Interviewer: This site mixes exposed aromatic side chains with acidic and basic ones, so a binder has to cover greasy surface without stranding charges. The target is bacterial holo-[acyl-carrier-protein] synthase, and the binder is a nanobody, numbered sequentially along its chain.

The target sequence is: MIKGIGIDIVRIARMEQAIARWGTPFLTRIFHPEEIAYSQRQARPGQHFSARFAAKEALLKSLQTGIGSGIAWREIVVRTAPNGAPRLDLQGKARCIAEARGVRQIYLSLSHDQDYAIAQVILEGENR

The starting nanobody is: QVQLQESGGGLVQAGGSLRLSCAASRSISSRYETNWYRQPPGMQRELVATIFSGDLTMYADSVKGRFTISRDRARNTVYLQMNSLKPEDTGVYYCNAESFYLSPGDELYYWGQGTQVTVSS

Predicted structure:
Amino acid sequence: MIKGIGIDIVRIARMEQAIARWGTPFLTRIFHPEEIAYSQRQARPGQHFSARFAAKEALLKSLQTGIGSGIAWREIVVRTAPNGAPRLDLQGKARCIAEARGVRQIYLSLSHDQDYAIAQVILEGENR
Amino acid sequence: QVQLQESGGGLVQAGGSLRLSCAASRSISSRYETNWYRQPPGMQRELVATIFSGDLTMYADSVKGRFTISRDRARNTVYLQMNSLKPEDTGVYYCNAESFYLSPGDELYYWGQGTQVTVSS
Repeated sequence: MIKGIGIDIVRIARMEQAIARWGTPFLTRIFHPEEIAYSQRQARPGQHFSARFAAKEALLKSLQTGIGSGIAWREIVVRTAPNGAPRLDLQGKARCIAEARGVRQIYLSLSHDQDYAIAQVILEGENR
Repeated sequence: QVQLQESGGGLVQAGGSLRLSCAASRSISSRYETNWYRQPPGMQRELVATIFSGDLTMYADSVKGRFTISRDRARNTVYLQMNSLKPEDTGVYYCNAESFYLSPGDELYYWGQGTQVTVSS
């Protein structure tokens, strides 16, 4: 059973501007250390930060909730599976909310071009 | 469409305090960051403080420890508490909202009309 769907699109230039304006304090509040390390290794870090931010927002939309529910941005973590595919790992309050809704599987797809990064999240759970 | 309305400016002596308000005509806190800019007399507009949708706050070095940005989501209002004011804090203070996202029917940014702050010696 599909328990939710979320999609979001992020302007890469705006993310790059925010990083340039505010630096490490901004990055560490939004992103998990693993996400920062991964993104900074890439040729265009702003694209990867934007994709991860989009993934966090898409996850929140799929749960029909937001940061105001007590979820920290860093609790919604984009990780890379052994086959290279991105996946979401939920921690803390984000995990609790997903479990309470009966979510068993989370599917993530990321894409970007020169100007935008997009993320789609599908939540799957049991039919009960 | 969003309208932003600043208030709370005025004349104050050095060392004094003011609280500026930026009231939005509808809720924007989930999709927009809210910024305070100031334009000193004869100078370019400069960023002072930001509050992001997740209530993360950031400040320019010139105001850290003296200014605090905060939000009342129920009133769709963002505040700038300005303490230990100095003559160099004088200027027109503008509220601005910007978005990381594109949403149908919304602008990428909105500006208020500004409120004058004057700090006398």

What kind of evidence do we have?

Designer: Every structure and outcome here is predicted, and none rests on a binding measurement. Each round changes the best design so far, called the reference, and is compared with it.

Interviewer: The first round changes Met58 to Phe in CDR2 and Phe100 to Met in CDR3. What happens?

Designer: The design is more likely to bind, by the model, and becomes the reference. Phe58 keeps contact with the target's Trp22 and trades Pro25 for Phe26 and Arg29. Met100 retains the backbone hydrogen bond to target Arg11 and contact with Arg14 and Met15, but gives up Ala18, Phe26 and Phe53. Meanwhile, binder Phe52 reaches target Ile30 and Phe53. The rings may fit together better this way, though neither change can be credited alone.

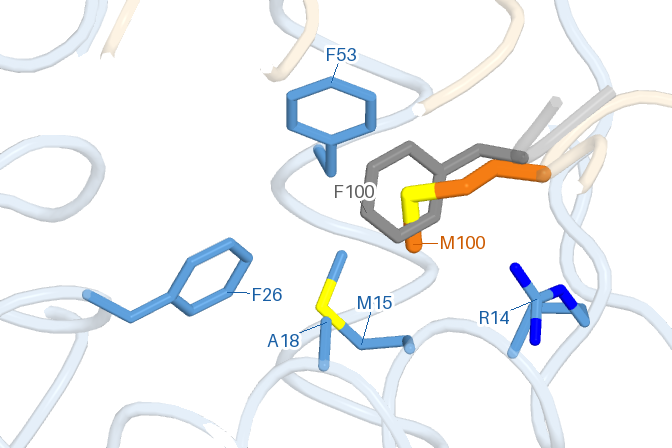
Phe100 to Met, with the old side chain gray, the new one orange, and target Arg14, Met15, Ala18, Phe26 and Phe53 blue. These views use one predicted model apiece and draw its polar contacts as dashes; the text goes by what most predictions agree on, which may be fewer bonds.

Interviewer: What about Gly54 to Asp with Phe58 to Ile, both in CDR2?

Designer: Binding becomes much less likely, and the model cannot place the nanobody reliably. In the reference, Gly54 grazes the target's Ile67 and Trp73, while Phe58 lies against Trp22, Phe26 and Arg29. A charge beside hydrophobic residues could be costly, as could losing the ring, but this pair cannot separate the two.

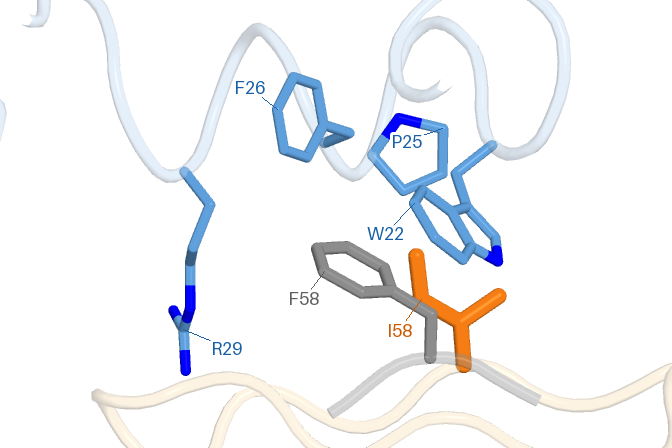
Phe58 to Ile, shown with target Trp22, Pro25, Phe26 and Arg29.

Interviewer: And Gly54 to Ser by itself?

Designer: The model rates it far less likely to bind. Serine contacts target Ile67 and binder Phe58 picks up Pro25, but binder Phe52 leaves Ile30. Salt bridges also disappear from binder Arg31 to target Glu57 and from binder Glu33 to target Arg21. I infer that this spot needs glycine's small size or backbone freedom, which would also fit the aspartate result.

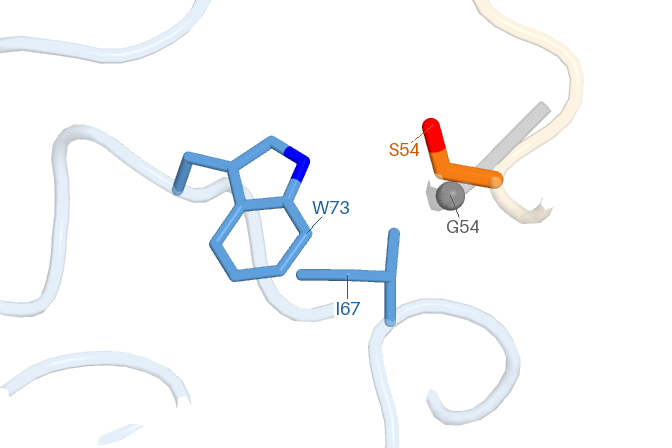
Gly54 to Ser beside target Ile67 and Trp73.

Interviewer: In CDR3, how does Tyr109 to Arg fare?

Designer: It is about as likely to bind, by the model, so the reference stays. Tyrosine only brushes the target's Arg14, and arginine finds no lasting partner. The position appears peripheral.

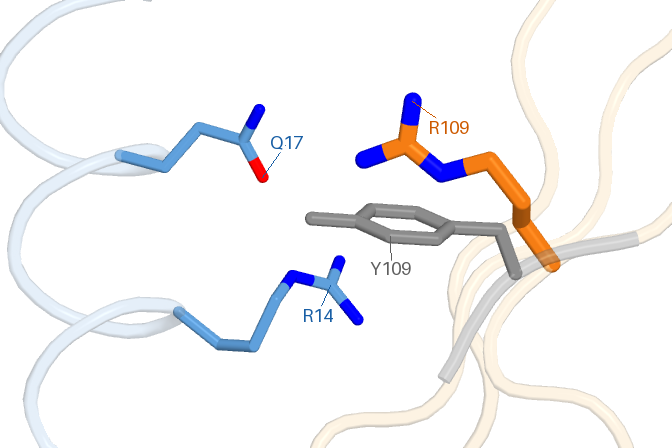
Tyr109 to Arg near target Arg14 and Gln17.

Interviewer: What does Leu102 to Met do in the same loop?

Designer: The predicted chance of binding hardly moves. Leucine rests against the target's Ile9, whereas methionine lies against Arg11 and Tyr116. One flexible hydrophobic contact seems to replace another of similar value, and we keep leucine.

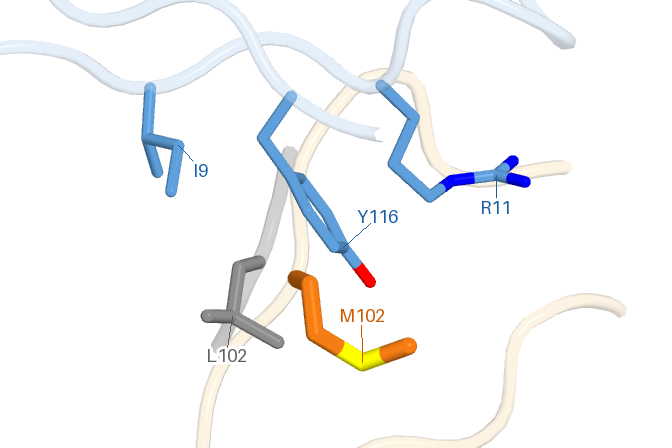
Leu102 to Met with target Ile9, Arg11 and Tyr116.

Interviewer: Suppose Tyr101 goes to Leu and Leu102 to Glu.

Designer: By the model, binding is neither more nor less likely, and the reference stands. Leu101 covers the same target residues as tyrosine, Asp8, Val10, Phe53 and Glu57, but cannot hydrogen-bond to Glu57. Binder Arg31 loses its bridge to Glu57 too. Glu102 keeps contact with target Ile9 and adds a backbone hydrogen bond to it, contact with Tyr116 and a salt bridge to Arg11. The gains and losses may cancel.

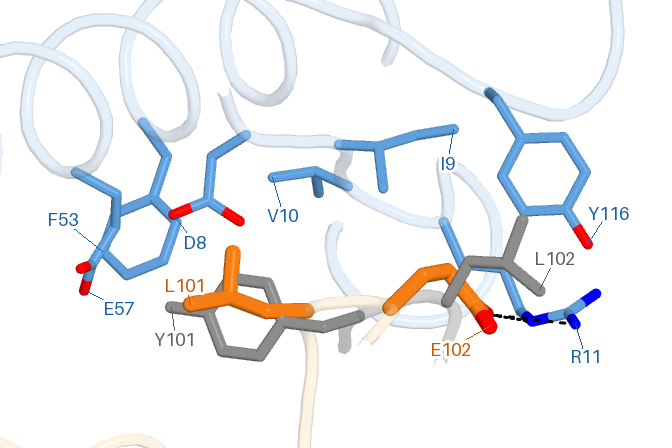
Tyr101 to Leu and Leu102 to Glu, with target Asp8, Ile9, Val10, Arg11, Phe53, Glu57 and Tyr116.

Interviewer: Next comes Arg31 to Ile in CDR1, together with Glu98 to Asp in CDR3.

Designer: That pair is less likely to bind in the model. Arg31 forms salt bridges with the target's Asp8 and Glu57, while isoleucine holds no steady contact. The shorter Asp98 still pairs with target Arg14 but misses Arg21. Binder Met100 also loses its hold on Arg11, Arg14 and Met15. New contacts from binder Tyr32 to target Phe53 and binder Tyr109 to target Gln17 apparently do not compensate.

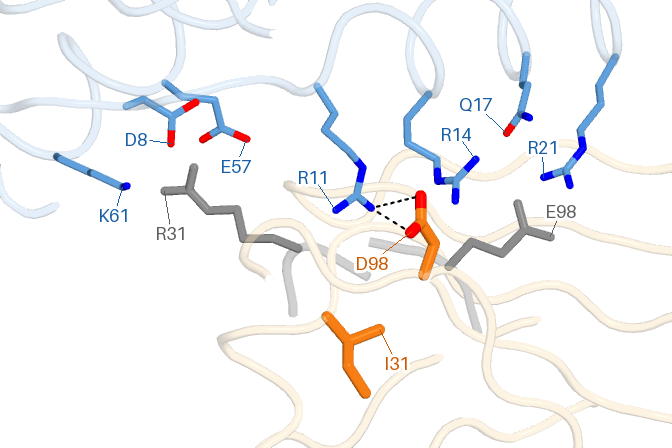
Arg31 to Ile and Glu98 to Asp, with target residues including Asp8, Arg14, Arg21, Glu57 and Lys61.

Interviewer: Back in CDR2, what follows from Leu56 to Gly?

Designer: Predicted binding is far less likely. Leucine nestles against the target's Arg29, Ile30 and Trp73, and without it no dependable arrangement emerges. Glycine removes that hydrophobic cover and may also loosen the loop.

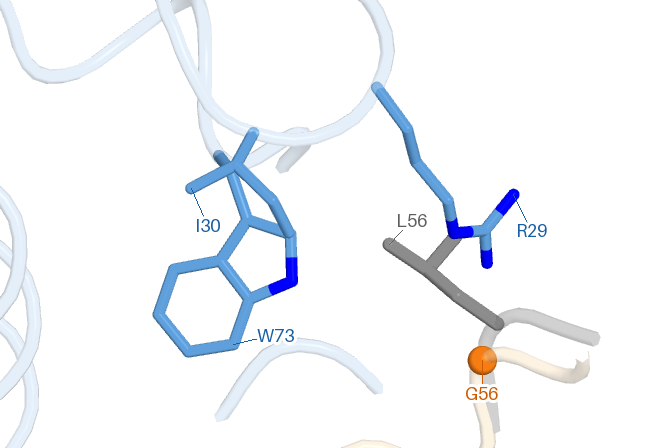
Leu56 to Gly beside target Arg29, Ile30 and Trp73.

Interviewer: How about Phe52 to Leu, also in CDR2?

Designer: This variant is much less likely to bind, by the model, and its position on the target is uncertain. The phenylalanine ring meets the target's Phe26, Ile30 and Phe53. Leucine is hydrophobic too, but probably lacks the reach and flat face to fill that space.

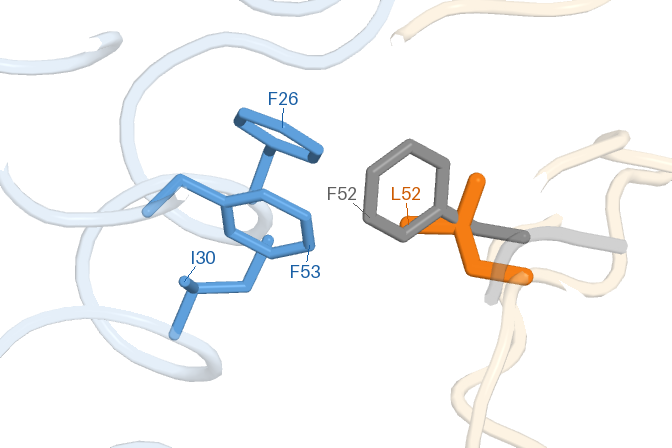
Phe52 to Leu among target Phe26, Ile30 and Phe53.

Interviewer: What happens with Arg31 to Gln alone?

Designer: The model makes binding less likely. Neutral glutamine replaces arginine's bridges to target Asp8 and Glu57 with no stable contact. Binder Glu33 also lets go of target Arg21, and binder Phe52 of Ile30 and Phe53, though Phe58 gains Pro25. Along with the isoleucine variant, this suggests that a long, positive side chain is useful here despite the like charge of target Lys61 nearby.

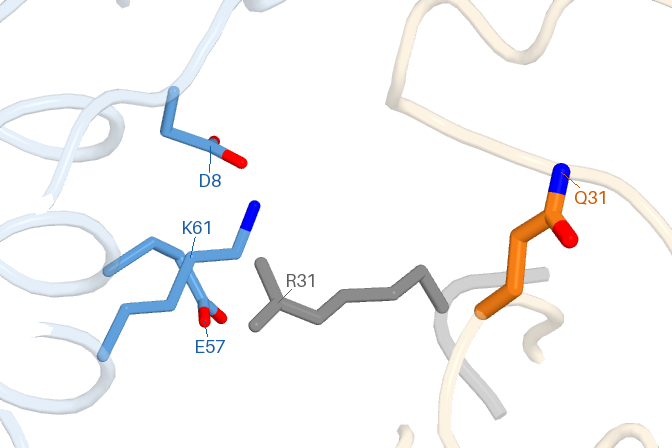
Arg31 to Gln with target Asp8, Glu57 and Lys61.

Interviewer: And Leu102 to Asp?

Designer: Its modelled likelihood of binding is essentially unchanged, so leucine stays. Aspartate leaves the target's Ile9 to touch and hydrogen-bond with Tyr116, while binder Arg31 loses its bridge to Glu57. Position 102 seems to accept a charge without profiting from it.

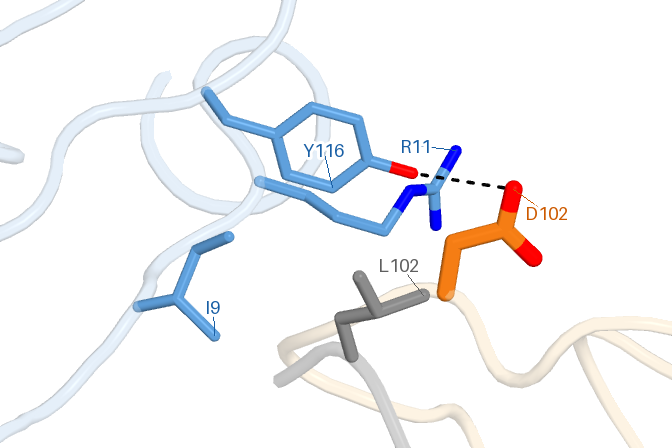
Leu102 to Asp near target Ile9, Arg11 and Tyr116.

Interviewer: Where does Glu98 to Thr leave us?

Designer: With a design less likely to bind, by the model. Threonine still touches the target's Arg14, but glutamate's salt bridges to Arg14 and Arg21 are gone. Considering the aspartate variant as well, I infer that this position needs both negative charge and enough length to span those arginines.

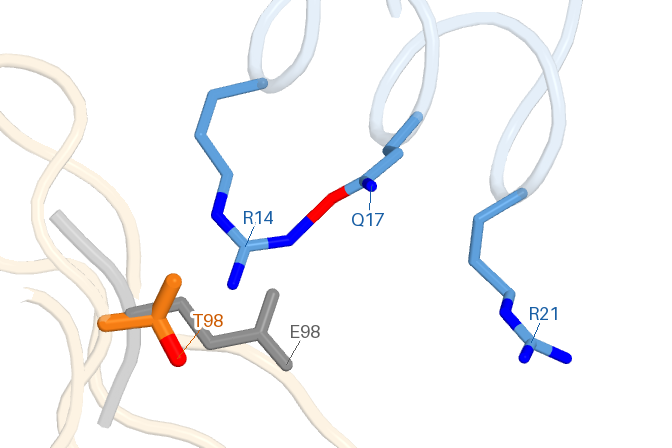
Glu98 to Thr with target Arg14, Gln17 and Arg21.

Interviewer: Take Thr50 to Ile in CDR2, combined with Tyr101 to Glu in CDR3.

Designer: The predicted chance of binding falls sharply, and no trustworthy complex appears. Thr50 touches the target's Trp22 and hydrogen-bonds to it, a bond isoleucine's side chain cannot make. Glu101 would bring negative charge to where tyrosine meets target Asp8 and Glu57, and give poorer cover to Val10 and Phe53. Repulsion is plausible, especially as the design with neutral Leu101 holds its ground, but either change could be responsible.

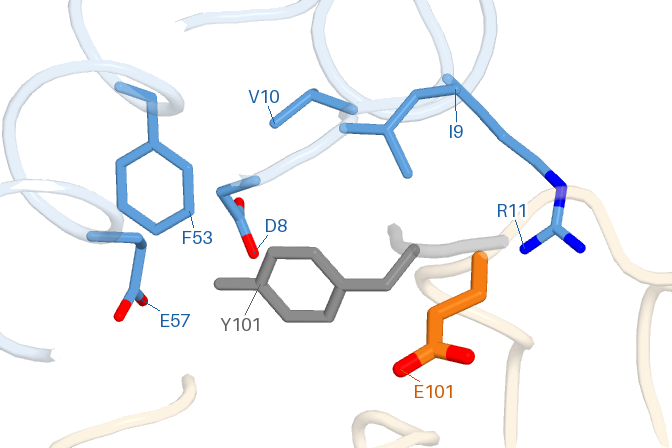
Tyr101 to Glu, laid onto the earlier design's pose, with target Asp8, Ile9, Val10, Arg11, Phe53 and Glu57.

Interviewer: What about Ser99 to Ala in CDR3?

Designer: It leaves the nanobody less likely to bind, according to the model. Serine has backbone hydrogen bonds with the target's Arg11 and Arg14, and alanine keeps only the one with Arg14. Neighbouring Met100 loses contact with target Arg14 and Met15, and binder Arg31 loses its bridge to Glu57. The hydroxyl may help hold the loop in shape.

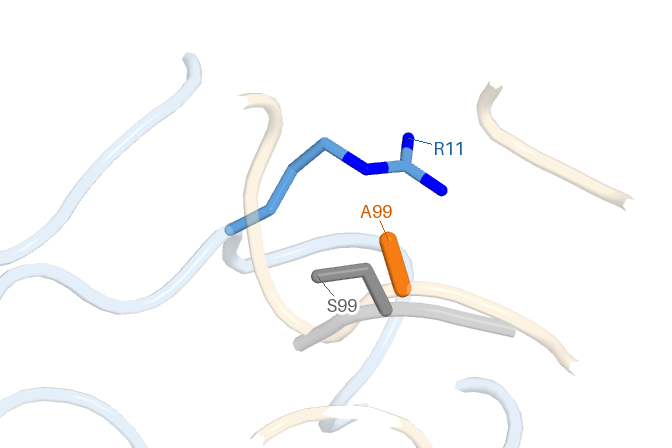
Ser99 to Ala beside target Arg11.

Interviewer: How does Leu102 to Tyr turn out?

Designer: Binding is more likely, by the model, and this becomes the reference. Tyrosine keeps contact with the target's Ile9, adds a backbone hydrogen bond to it and reaches Tyr116, although the bridge from binder Arg31 to target Glu57 goes. Glu102 makes similar contacts with no net gain, albeit alongside Leu101. The advantage may therefore come from the broad ring, which methionine and the acids lack.

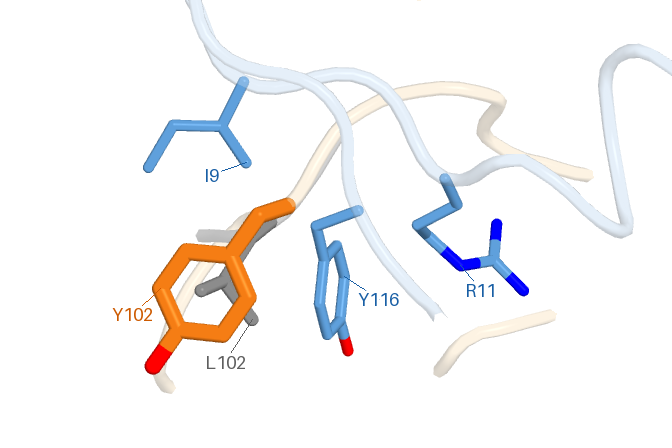
Leu102 to Tyr with target Ile9, Arg11 and Tyr116.

Interviewer: With Tyr102 in place, what does Phe52 to Leu do?

Designer: The model finds it less likely to bind, so phenylalanine stays. Leucine only skims the target's Phe26 and Ile30 and no longer reaches Phe53. The penalty is milder than before, perhaps because Tyr102 helps anchor the nanobody, but both comparisons favor the ring.

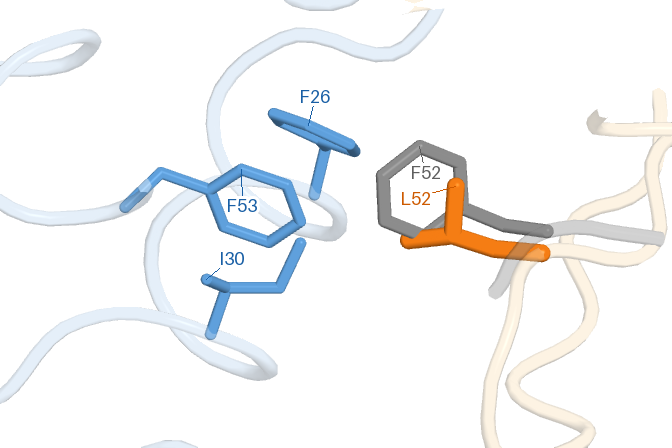
Phe52 to Leu in the Tyr102 design, with target Phe26, Ile30 and Phe53.

Interviewer: And Leu108 to Tyr in CDR3?

Designer: This one is more likely to bind, by the model, and is carried forward. Both side chains lie against the target's Arg11, so the contacts alone do not explain the gain. An aromatic face can interact favorably with arginine's flat, charged tip, which is one possible reason.

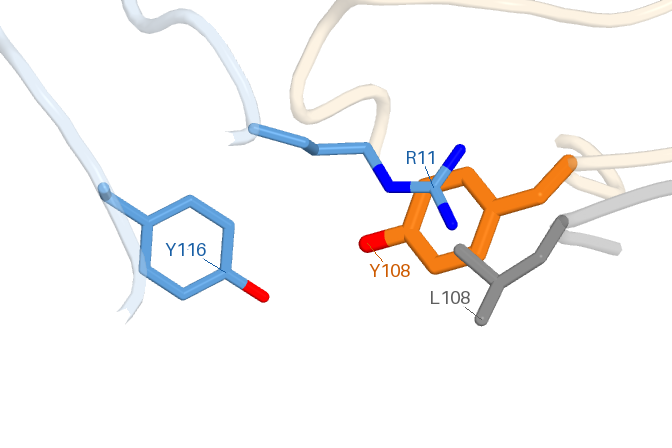
Leu108 to Tyr near target Arg11 and Tyr116.

Interviewer: Which design comes out best overall?

Designer: The one carrying Met58 to Phe, Phe100 to Met, Leu102 to Tyr and Leu108 to Tyr. By the model it is far more likely to bind than the start, and its interface is predicted with confidence.

Its sequence is: QVQLQESGGGLVQAGGSLRLSCAASRSISSRYETNWYRQPPGMQRELVATIFSGDLTFYADSVKGRFTISRDRARNTVYLQMNSLKPEDTGVYYCNAESMYYSPGDEYYYWGQGTQVTVSS

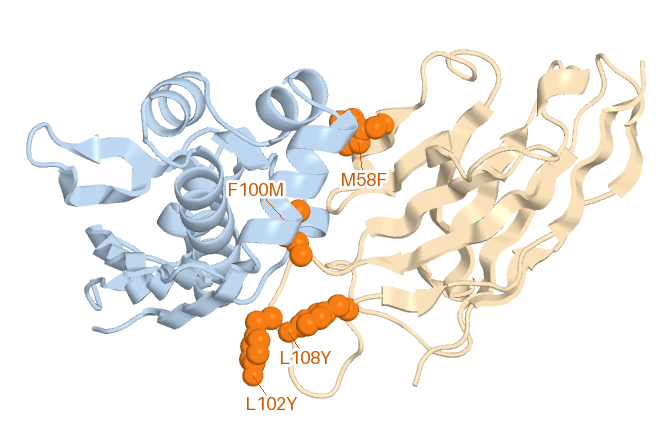
The final complex, with the target pale blue, the binder pale orange and the side chains that differ from the start as orange spheres.

Interviewer: So what does this target want from a binder?

Designer: The predictions favor substantial hydrophobic side chains over the target's helical patch from Trp22 to Ile30. The binder's Phe52, Leu56 and Phe58 supply them, with Thr50 hydrogen-bonding to Trp22 and glycine kept at 54.

Along the target strand from Asp8 to Arg11, they favor backbone hydrogen bonds from binder Ser99, Met100 and Tyr102. Position 101 appears to suit a bulky, uncharged side chain, and tyrosine does best among the residues tried at 102 and 108.

They also favor long, complementary charges: binder Arg31 facing target Asp8, and binder Glu98 spanning target Arg14 and Arg21. The changes to avoid, on these predictions, are shrinking 52 or 56, adding a side chain at 54, removing the hydroxyl at 99, neutralizing 31 or 98, and probably placing an acid at 101.